Minibinder design against a cyanobacterial DUF4351 protein

The target is a DUF4351 domain-containing protein from Cyanophyceae, and the sequence shown may be just one domain of it.

Target sequence: MYVLDIPLIQQIMRWDMTVLRESPWYEEILKEGLQQGLQQGEQQGLQQGLQQGLQQGLQQGLQQGESVLVLRQLTKRFGEIEFSITQKIQKLPTTKLEILGESLLDFSQLQDLIDWLEVH

Starting binder, 92 residues: SREELVKEVAEVAMKILKKAGNPEEAAEEQSKFLEKIKSKSLEDQELAVFLLIYALIGLKKISKDPIKRKNLSKLIEELKEVRREIEEAMAQ

In silico complex, binder last:
């Protein structure tokens, strides 16, 4: 297994640093290394931001889409639903919307929905 | 399954973002997805469109390129119209 000896490398660089630092080539090497490091850091930050933005968007899209589907199913079964009840359903997290989507199959009347919302 | 749909939409959203510098290429990618989901139930089509709308909104918030942001906005508005068409078809 080959392992770089970082302290040895640092000693070698320190020993020649006076000559190397006064060279026009040394300043160009530092500029190139800094530019590459900033570019890599910017790309990693953008990639992480895109992943987070995509995940948050998908989570919100899922919550919105599922609330619309549940409300459509409830409206088909029980007719128009009171606005205050609709607002409660639209604010449910996705996990509870999924439970409601399954539970509504067993509802016989609108009171079952009201009772469900009071305990969830 | 819903997990498969979410993964598919995530992949399409990234393809659209990659192509968003060219409005015709980005629109073509979106159109291919919309044609692909036609085989699904109207409910699944609506969910897919909701997912893509919000995925593109989330990506637009991070994107700094004004050309990409403009083209994503146009695509998002087109998807909102597609969702309304699906909703109308369900009502009939």
């Amino acid at each position: 297994m080959y392992v770089l000896d970082i302290p040895l490398i640092q000693q070698i660089m320190r020993w020649d640093m006076t000559v190397l630092r006064e060279s026009p080539w040394y300043e160009e090497i530092l500029k190139e290394g800094l530019q590459q490091g900033l570019q890599q850091g910017e790309q990693q930050g953008l990639q992480q931001g895109l992943q987070q933005g995509l995940q948050q968007g998908l989570q919100q899209g899922l919550q919105q889409g599922e609330s619309v589907l549940v409300l459509r199913q409830l409206t088909k079964r029980f007719g128009e639903i009171e606005f205050s009840i609709t607002q409660k359903i639209q604010k449910l997290p996705t996990t509870k919307l999924e439970i409601l989507g399954e539970s509504l199959l067993d509802f016989s009347q609108l009171q079952d929905l009201i009772d469900w919302l009071e305990v969830h | 399954s819903r997990e498969e749909l979410v993964k598919e939409v995530a992949e399409v959203a990234m393809k659209i973002l990659k192509k968003a510098g060219n409005p015709e290429e980005a629109a073509e990618e979106q159109s291919k997805f919309l044609e692909k989901i036609k085989s699904k139930s109207l409910e699944d089509q609506e969910l897919a469109v909701f997912l893509l709308i919000y995925a593109l909104i989330g990506l637009k918030k991070i994107s700094k390129d004004p050309i990409k942001r403009k083209n994503l906005s146009k695509l998002i508005e087109e998807l909102k119209e597609v969702r309304r068409e699906i909703e109308e078809a369900m009502a009939q």

All structures and binding outcomes here are computed predictions, and none has been measured.

The first mutant carries Glu43Asp in helix 3 of the binder, and the modelled interface improves. Glu43 lies against the target's Leu69. Aspartate keeps that contact and adds a salt bridge to target Arg72, while the binder's Arg83 no longer sits close to that same arginine. The shorter side chain may place its negative charge better, and separating the like charges probably helps too. This mutant becomes the working design.

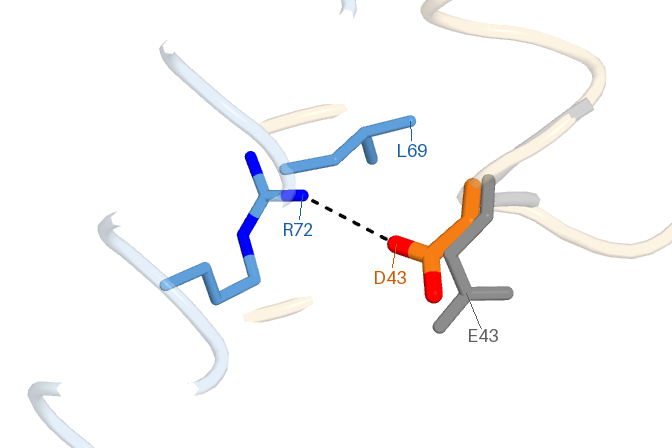
Glu43Asp beside target Leu69 and Arg72, with the old side chain in gray, the new one in orange and the target's residues in blue. Throughout, dashed lines are the polar contacts of just the one model drawn; the text goes by what most predictions agree on, which may be fewer bonds.

Phe50Asn, also in helix 3, comes out far behind in the prediction. The phenylalanine ring covers Gln64, Gly65 and Val68 of the target. Glycine has no side chain, so it leaves an exposed stretch of helix backbone on which a broad ring can lie. Asparagine is probably too small and too polar to do that job, and the mutant cannot be placed reliably on the target. The working design keeps Phe50.

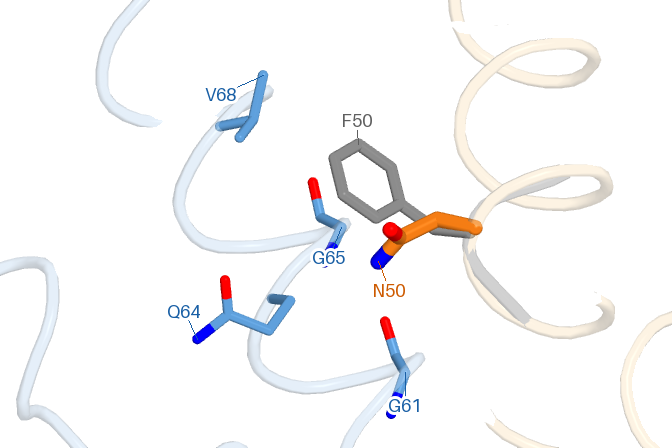
Phe50Asn superposed on the earlier design's pose, with target Gly61, Gln64, Gly65 and Val68.

With Val6Tyr in helix 1, the modelled interaction gets weaker. Valine rests against target Leu58. Tyrosine still touches that leucine and also forms hydrogen bonds to target Gln55 and Gln59, but the binder's Leu47 loses contact with target Leu62. Hydrogen bonds to exposed glutamines often gain little, since water already satisfies them, and fitting the larger ring may disturb the packing elsewhere. Val6 stays.

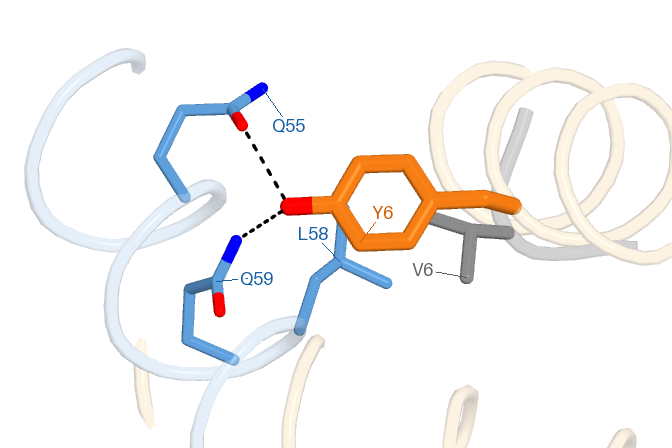
Val6Tyr with target Gln55, Leu58 and Gln59.

Arg2Trp + Leu59Trp is predicted to destabilize the complex severely. In the working design, Arg2 at the start of helix 1 lies against target Glu66 and forms a salt bridge with it, while Leu59 in helix 3 meets target Leu50 and Leu54. The mutant has no dependable binding position. One tryptophan removes a charge partner and the other may overfill a leucine-sized space, but this mutant cannot show which matters more. Neither is kept.

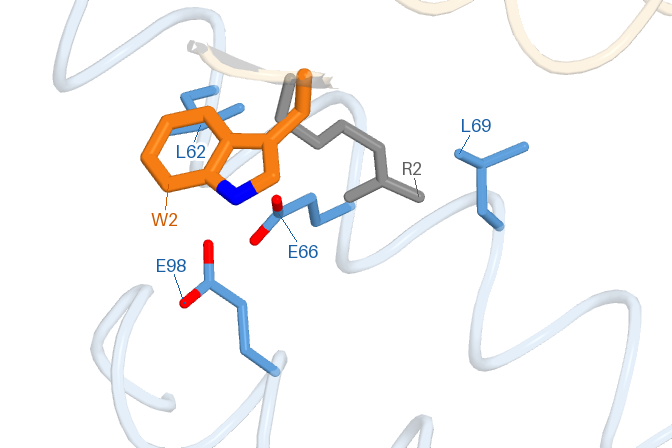
Arg2Trp superposed on the earlier design's pose, with target Leu62, Glu66, Leu69 and Glu98.

The modelled interface deteriorates sharply with Leu51Ser + Ile62Val, both in helix 3. Leu51 fits against target Leu58, Gly61 and Leu62, whereas serine only grazes that patch. Val62 retains the contacts that isoleucine makes with target Gly49 and Leu50. Elsewhere, the binder's Val6 leaves target Leu58, and Glu87 replaces Asp43 in a salt bridge to target Arg72. The lost hydrophobic bulk at position 51 is the likelier cause, although the two mutations are not tested separately. Both are dropped.

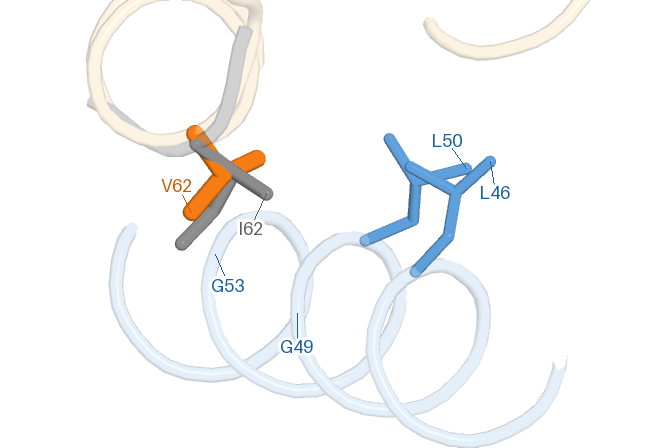
Ile62Val with target Leu46, Gly49, Leu50 and Gly53.

Glu46Asp puts the design far behind in the prediction. Glu46, in helix 3, forms a salt bridge with target Arg72. Aspartate has the same charge but is one methylene group shorter, and with it the prediction finds no convincing arrangement of the two proteins. The carboxylate may need the full length of glutamate to reach the arginine. The substitution that helps at position 43 thus fails to transfer to a site one turn away, and Glu46 remains.

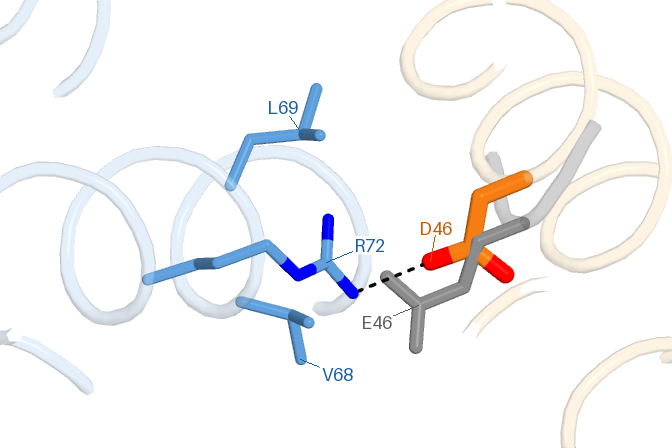
Glu46Asp with target Val68, Leu69 and Arg72.

For Tyr54Leu, the modelled interaction gets much weaker. Tyr54 in helix 3 spreads over Gly57, Gln60, Gly61 and Gln64 of the target, another shallow surface where glycines leave the backbone exposed. The mutant binds in a different orientation, with its new leucine against target Tyr26 and Leu30. A branched aliphatic side chain apparently cannot replace the flat ring at the original site. The mutation is discarded.

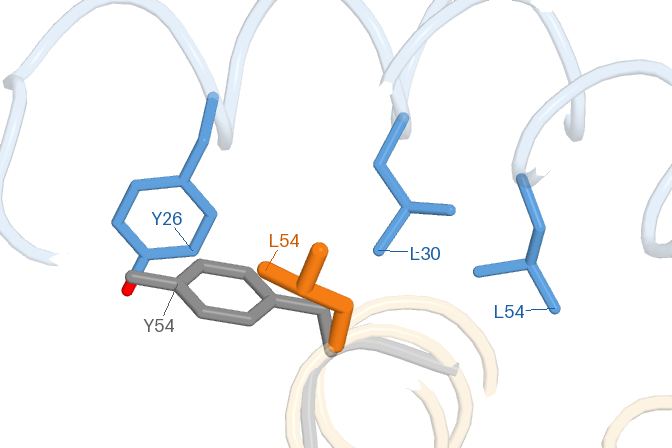
Tyr54Leu with target Tyr26, Leu30 and Leu54, the earlier binder superposed on the mutant's pose.

Tyr54Lys is predicted to destabilize the complex greatly. Again the tyrosine's contacts around target Gly57 and Gly61 are lost and the binder docks differently, now with lysine touching target Tyr26 and forming a salt bridge to target Glu27. The new charge pair does not make up for the loss. That a hydrophobic and a charged replacement both displace the binder suggests that the tyrosine ring helps fix its position. Tyr54 is retained.

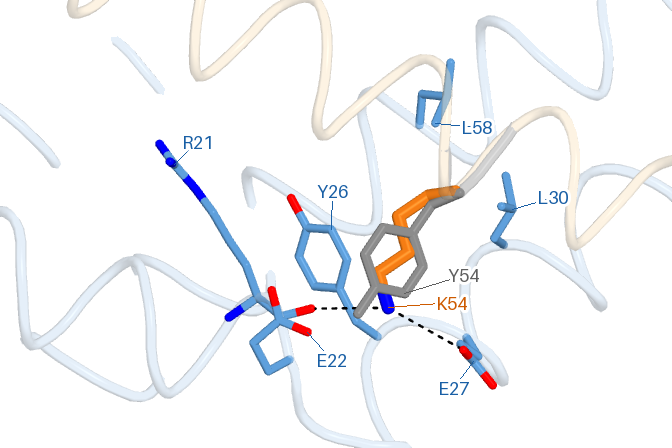
Tyr54Lys among target residues including Tyr26, Glu27 and Leu30, the earlier binder superposed on the mutant's pose.

Leu51Met comes out ahead in the prediction. Leucine touches target Leu58, Gly61 and Leu62, and methionine keeps Gly61 and Leu62 while giving up Leu58. In addition, the binder's Val6 loses target Leu58, Asp43 loses its salt bridge to target Arg72, and Arg83 returns to the vicinity of that arginine. These contacts do not explain the gain. Possibly the flexible, unbranched methionine fits the hollow at target Gly61 more comfortably, while supplying the hydrophobic bulk that serine lacks. Met51 joins Asp43 in the working design.

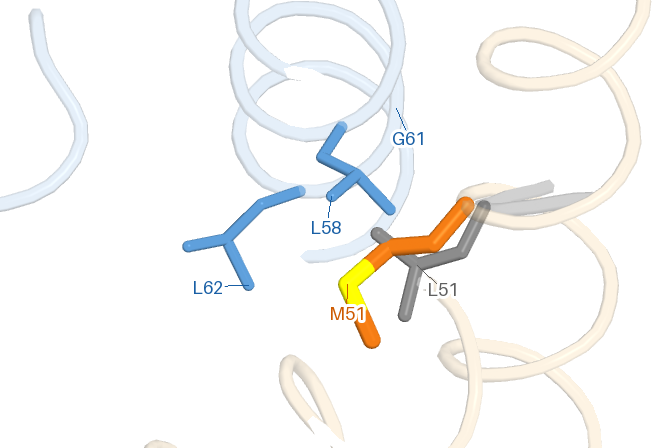
Leu51Met with target Leu58, Gly61 and Leu62.

With Arg2Ser + Leu59Phe, the modelled interface deteriorates badly. Arg2 touches target Leu62 and pairs with target Glu66. Serine keeps the Leu62 contact but trades the salt bridge for a hydrogen bond to target Glu98. Phe59 still meets target Leu54 but misses target Leu50. The binder's Leu47 also swaps target Leu62 for Glu66 and Leu69, and Arg83 moves away from target Arg72. The missing charge pair and the poorer fit among the leucines could both contribute, and neither mutation is carried forward.

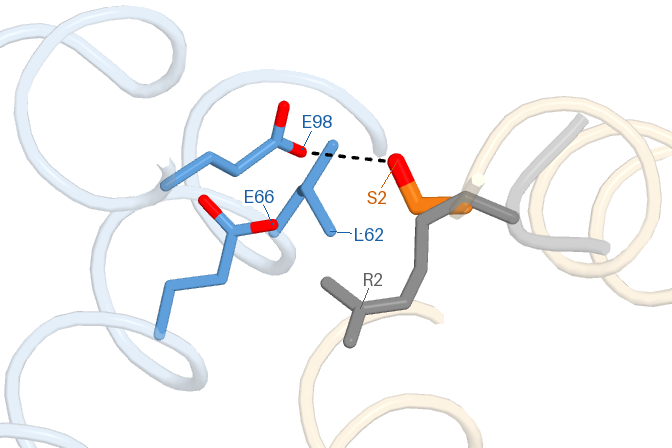
Arg2Ser with target Leu62, Glu66 and Glu98.

Glu46Lys makes the modelled interaction far weaker. It replaces the acidic partner of target Arg72 with a positive side chain that would be expected to repel it, and no trustworthy complex emerges. Taken with the aspartate mutant, this suggests that position 46 needs both a negative charge and enough length to deliver it. The working design is unchanged.

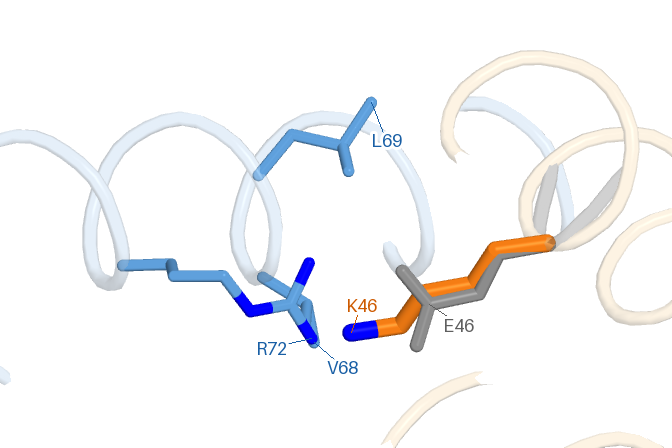
Glu46Lys superposed on the earlier design's pose, with target Val68, Leu69 and Arg72.

Leu17Gln, in helix 1, leaves the modelled interface about as good as before. Leucine and glutamine both lie against target Leu50. This contact is near one end of the interface, where glutamine can plausibly offer its methylene groups to the target while its amide stays in water. With no clear gain, the working design keeps Leu17.

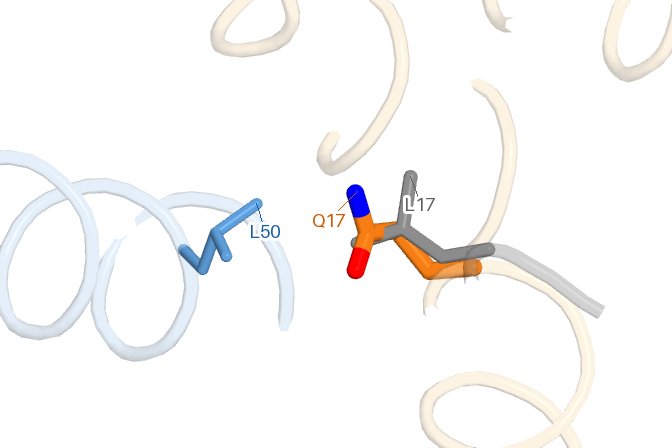
Leu17Gln with target Leu50.

Ala13Val, a turn earlier in helix 1, is predicted to destabilize the complex substantially. Alanine only brushes target Leu54, and valine makes full contact with it. However, the binder shifts, and its Met14 and Leu59 both lose their hold on that same leucine. Arg83 also draws away from target Arg72. The valine seems to act as a wedge, gaining its own contact at the expense of its neighbors. Ala13 stays.

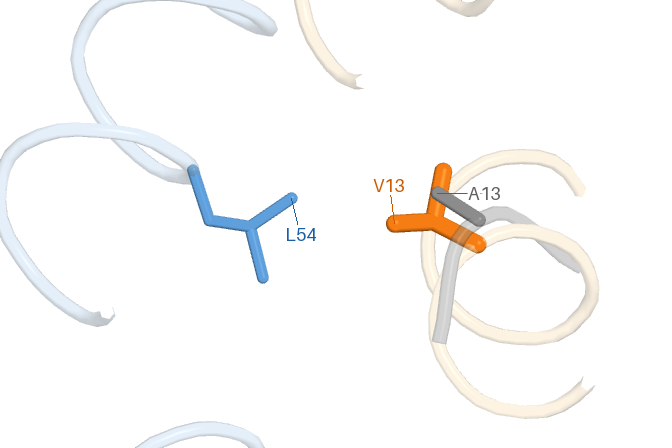
Ala13Val with target Leu54, the earlier binder superposed on the mutant's pose.

Ala10Val falls far behind in the prediction. This helix 1 alanine is just within reach of target Leu54 and Leu58, and valine presses against Leu54. The binder's Met51 then loses contact with target Gly61. Asp43 regains its salt bridge to target Arg72 and Arg83 moves away, but these favorable-looking changes do not rescue the mutant. As at position 13, a branched side chain probably holds the helices apart where alanine lets them close. The mutation is not kept.

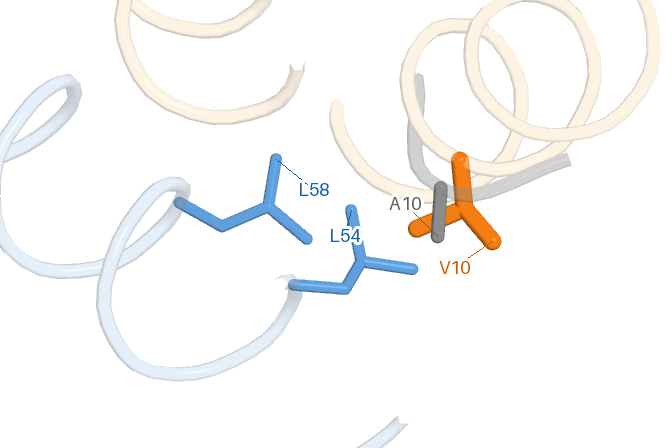
Ala10Val with target Leu54 and Leu58.

Ile62Met makes no appreciable difference to the modelled interaction. Isoleucine, in helix 3, touches target Gly49 and Leu50, and the longer methionine keeps these contacts and extends to target Gly53. This end of the interface appears to accept either hydrophobic shape, and the added reach brings no evident benefit. Ile62 remains in the working design.

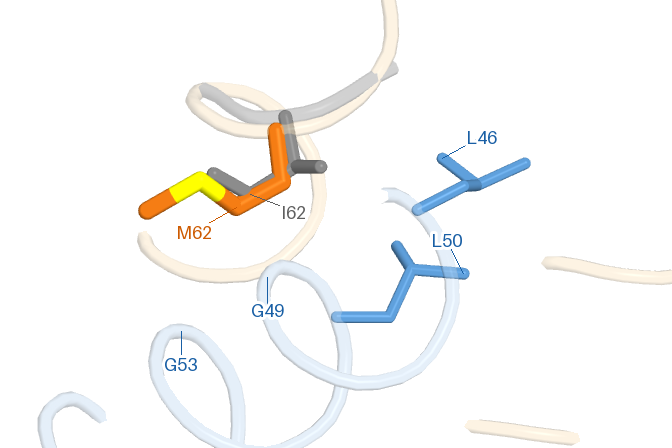
Ile62Met with target Leu46, Gly49, Leu50 and Gly53.

The modelled interface deteriorates drastically with Leu47Ala. Leu47, in helix 3, sits against target Leu62 and Gly65, and the alanine mutant has no well-defined placement on the target. Because a target glycine contributes so little volume, the binder probably has to fill the space, and a single methyl group falls short. Leu47 is retained.

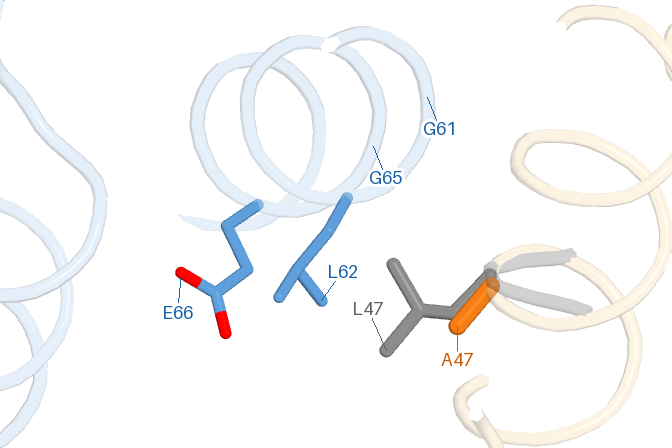
Leu47Ala superposed on the earlier design's pose, with target Gly61, Leu62, Gly65 and Glu66.

Leu59Phe on its own comes out behind in the prediction. Leucine spans target Leu50 and Leu54, whereas phenylalanine touches only Leu54, and the binder's Arg83 again moves away from target Arg72. A rigid ring seems to fit between these leucines less well than an aliphatic side chain does. The setback is smaller than for Arg2Ser + Leu59Phe on the same working design, which suggests that losing Arg2 carries a cost of its own. Leu59 stays.

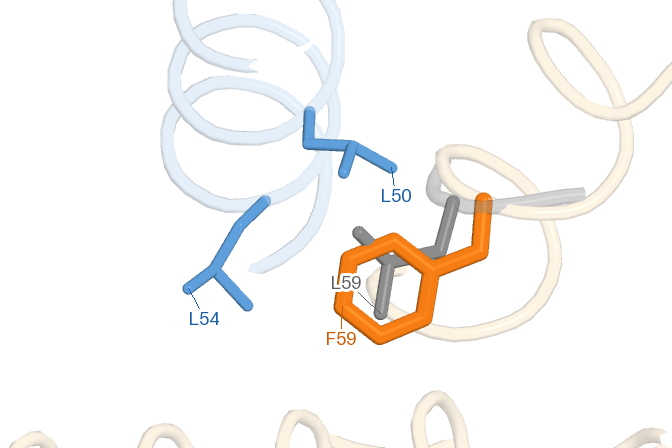
Leu59Phe with target Leu50 and Leu54.

With Phe50Tyr + Met90Tyr, the modelled interaction gets stronger. Tyr50 covers target Gln64, Gly65 and Val68 just as phenylalanine does, preserving the ring that asparagine lacks. In helix 4, Tyr90 takes over the contact of methionine with target Arg72, where an aromatic ring could interact favorably with the positive charge. The binder's Leu47 gains a contact with target Glu66, and Arg83 is no longer close to target Arg72. Neither tyrosine is tested alone, so the credit belongs to the pair, and both enter the working design.

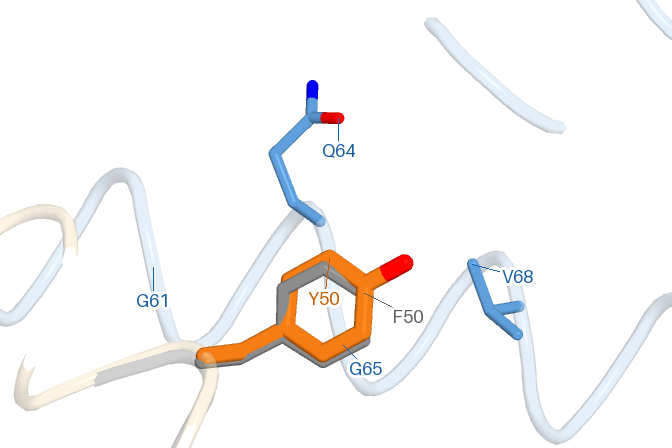
Phe50Tyr with target Gly61, Gln64, Gly65 and Val68.

The best design overall carries Glu43Asp + Phe50Tyr + Leu51Met + Met90Tyr. It comes out far ahead of the starting binder in the prediction, and its interface is modelled with confidence.

Final binder sequence: SREELVKEVAEVAMKILKKAGNPEEAAEEQSKFLEKIKSKSLDDQELAVYMLIYALIGLKKISKDPIKRKNLSKLIEELKEVRREIEEAYAQ

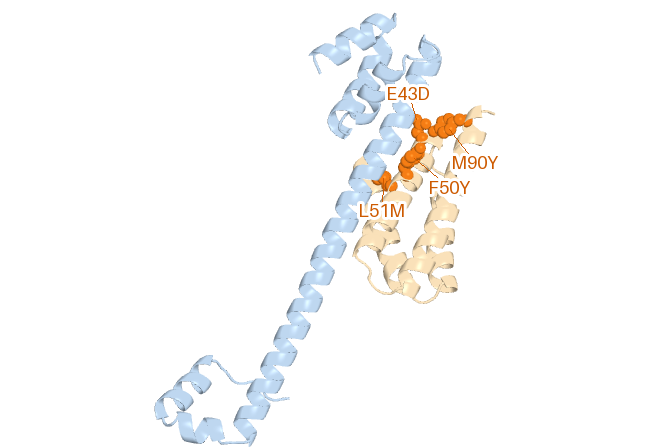
The whole final complex, with the target in pale blue, the binder in pale orange and the side chains that differ from the start as orange spheres.

Against this target, the predictions favor a binder that closely follows the glycine- and leucine-rich helical face running from Gly49 to Arg72. Binder helix 3 carries most of the interface. It does best with aromatic rings at positions 50 and 54, lying over target Gly65 and Gly57/Gly61 respectively, and with sizeable aliphatic side chains beside them: leucine at 47, methionine at 51 and leucine at 59. Helix 1 covers target Leu54 and Leu58, and the models prefer small residues along it, with valine at 6 and alanine at 10 and 13. The contacts near target Leu50 are more forgiving, accepting glutamine at binder position 17 or methionine at 62.

At the charged end of the site, the predictions favor Glu46 on the binder to pair with target Arg72, and Arg2 to pair with target Glu66 and Glu98. Aspartate is preferred to glutamate at binder position 43, although in the final model it touches target Leu69 without a salt bridge. Tyrosine at 90, against target Arg72, is favored in combination with tyrosine at 50. The changes to avoid are removing either ring from helix 3, shrinking the side chain at 47 and probably at 51, shortening or reversing the charge at 46, and adding bulk at 6, 10, 13 or 59. In these models, a new hydrogen bond or contact seldom pays if it disturbs the close fit of the helices.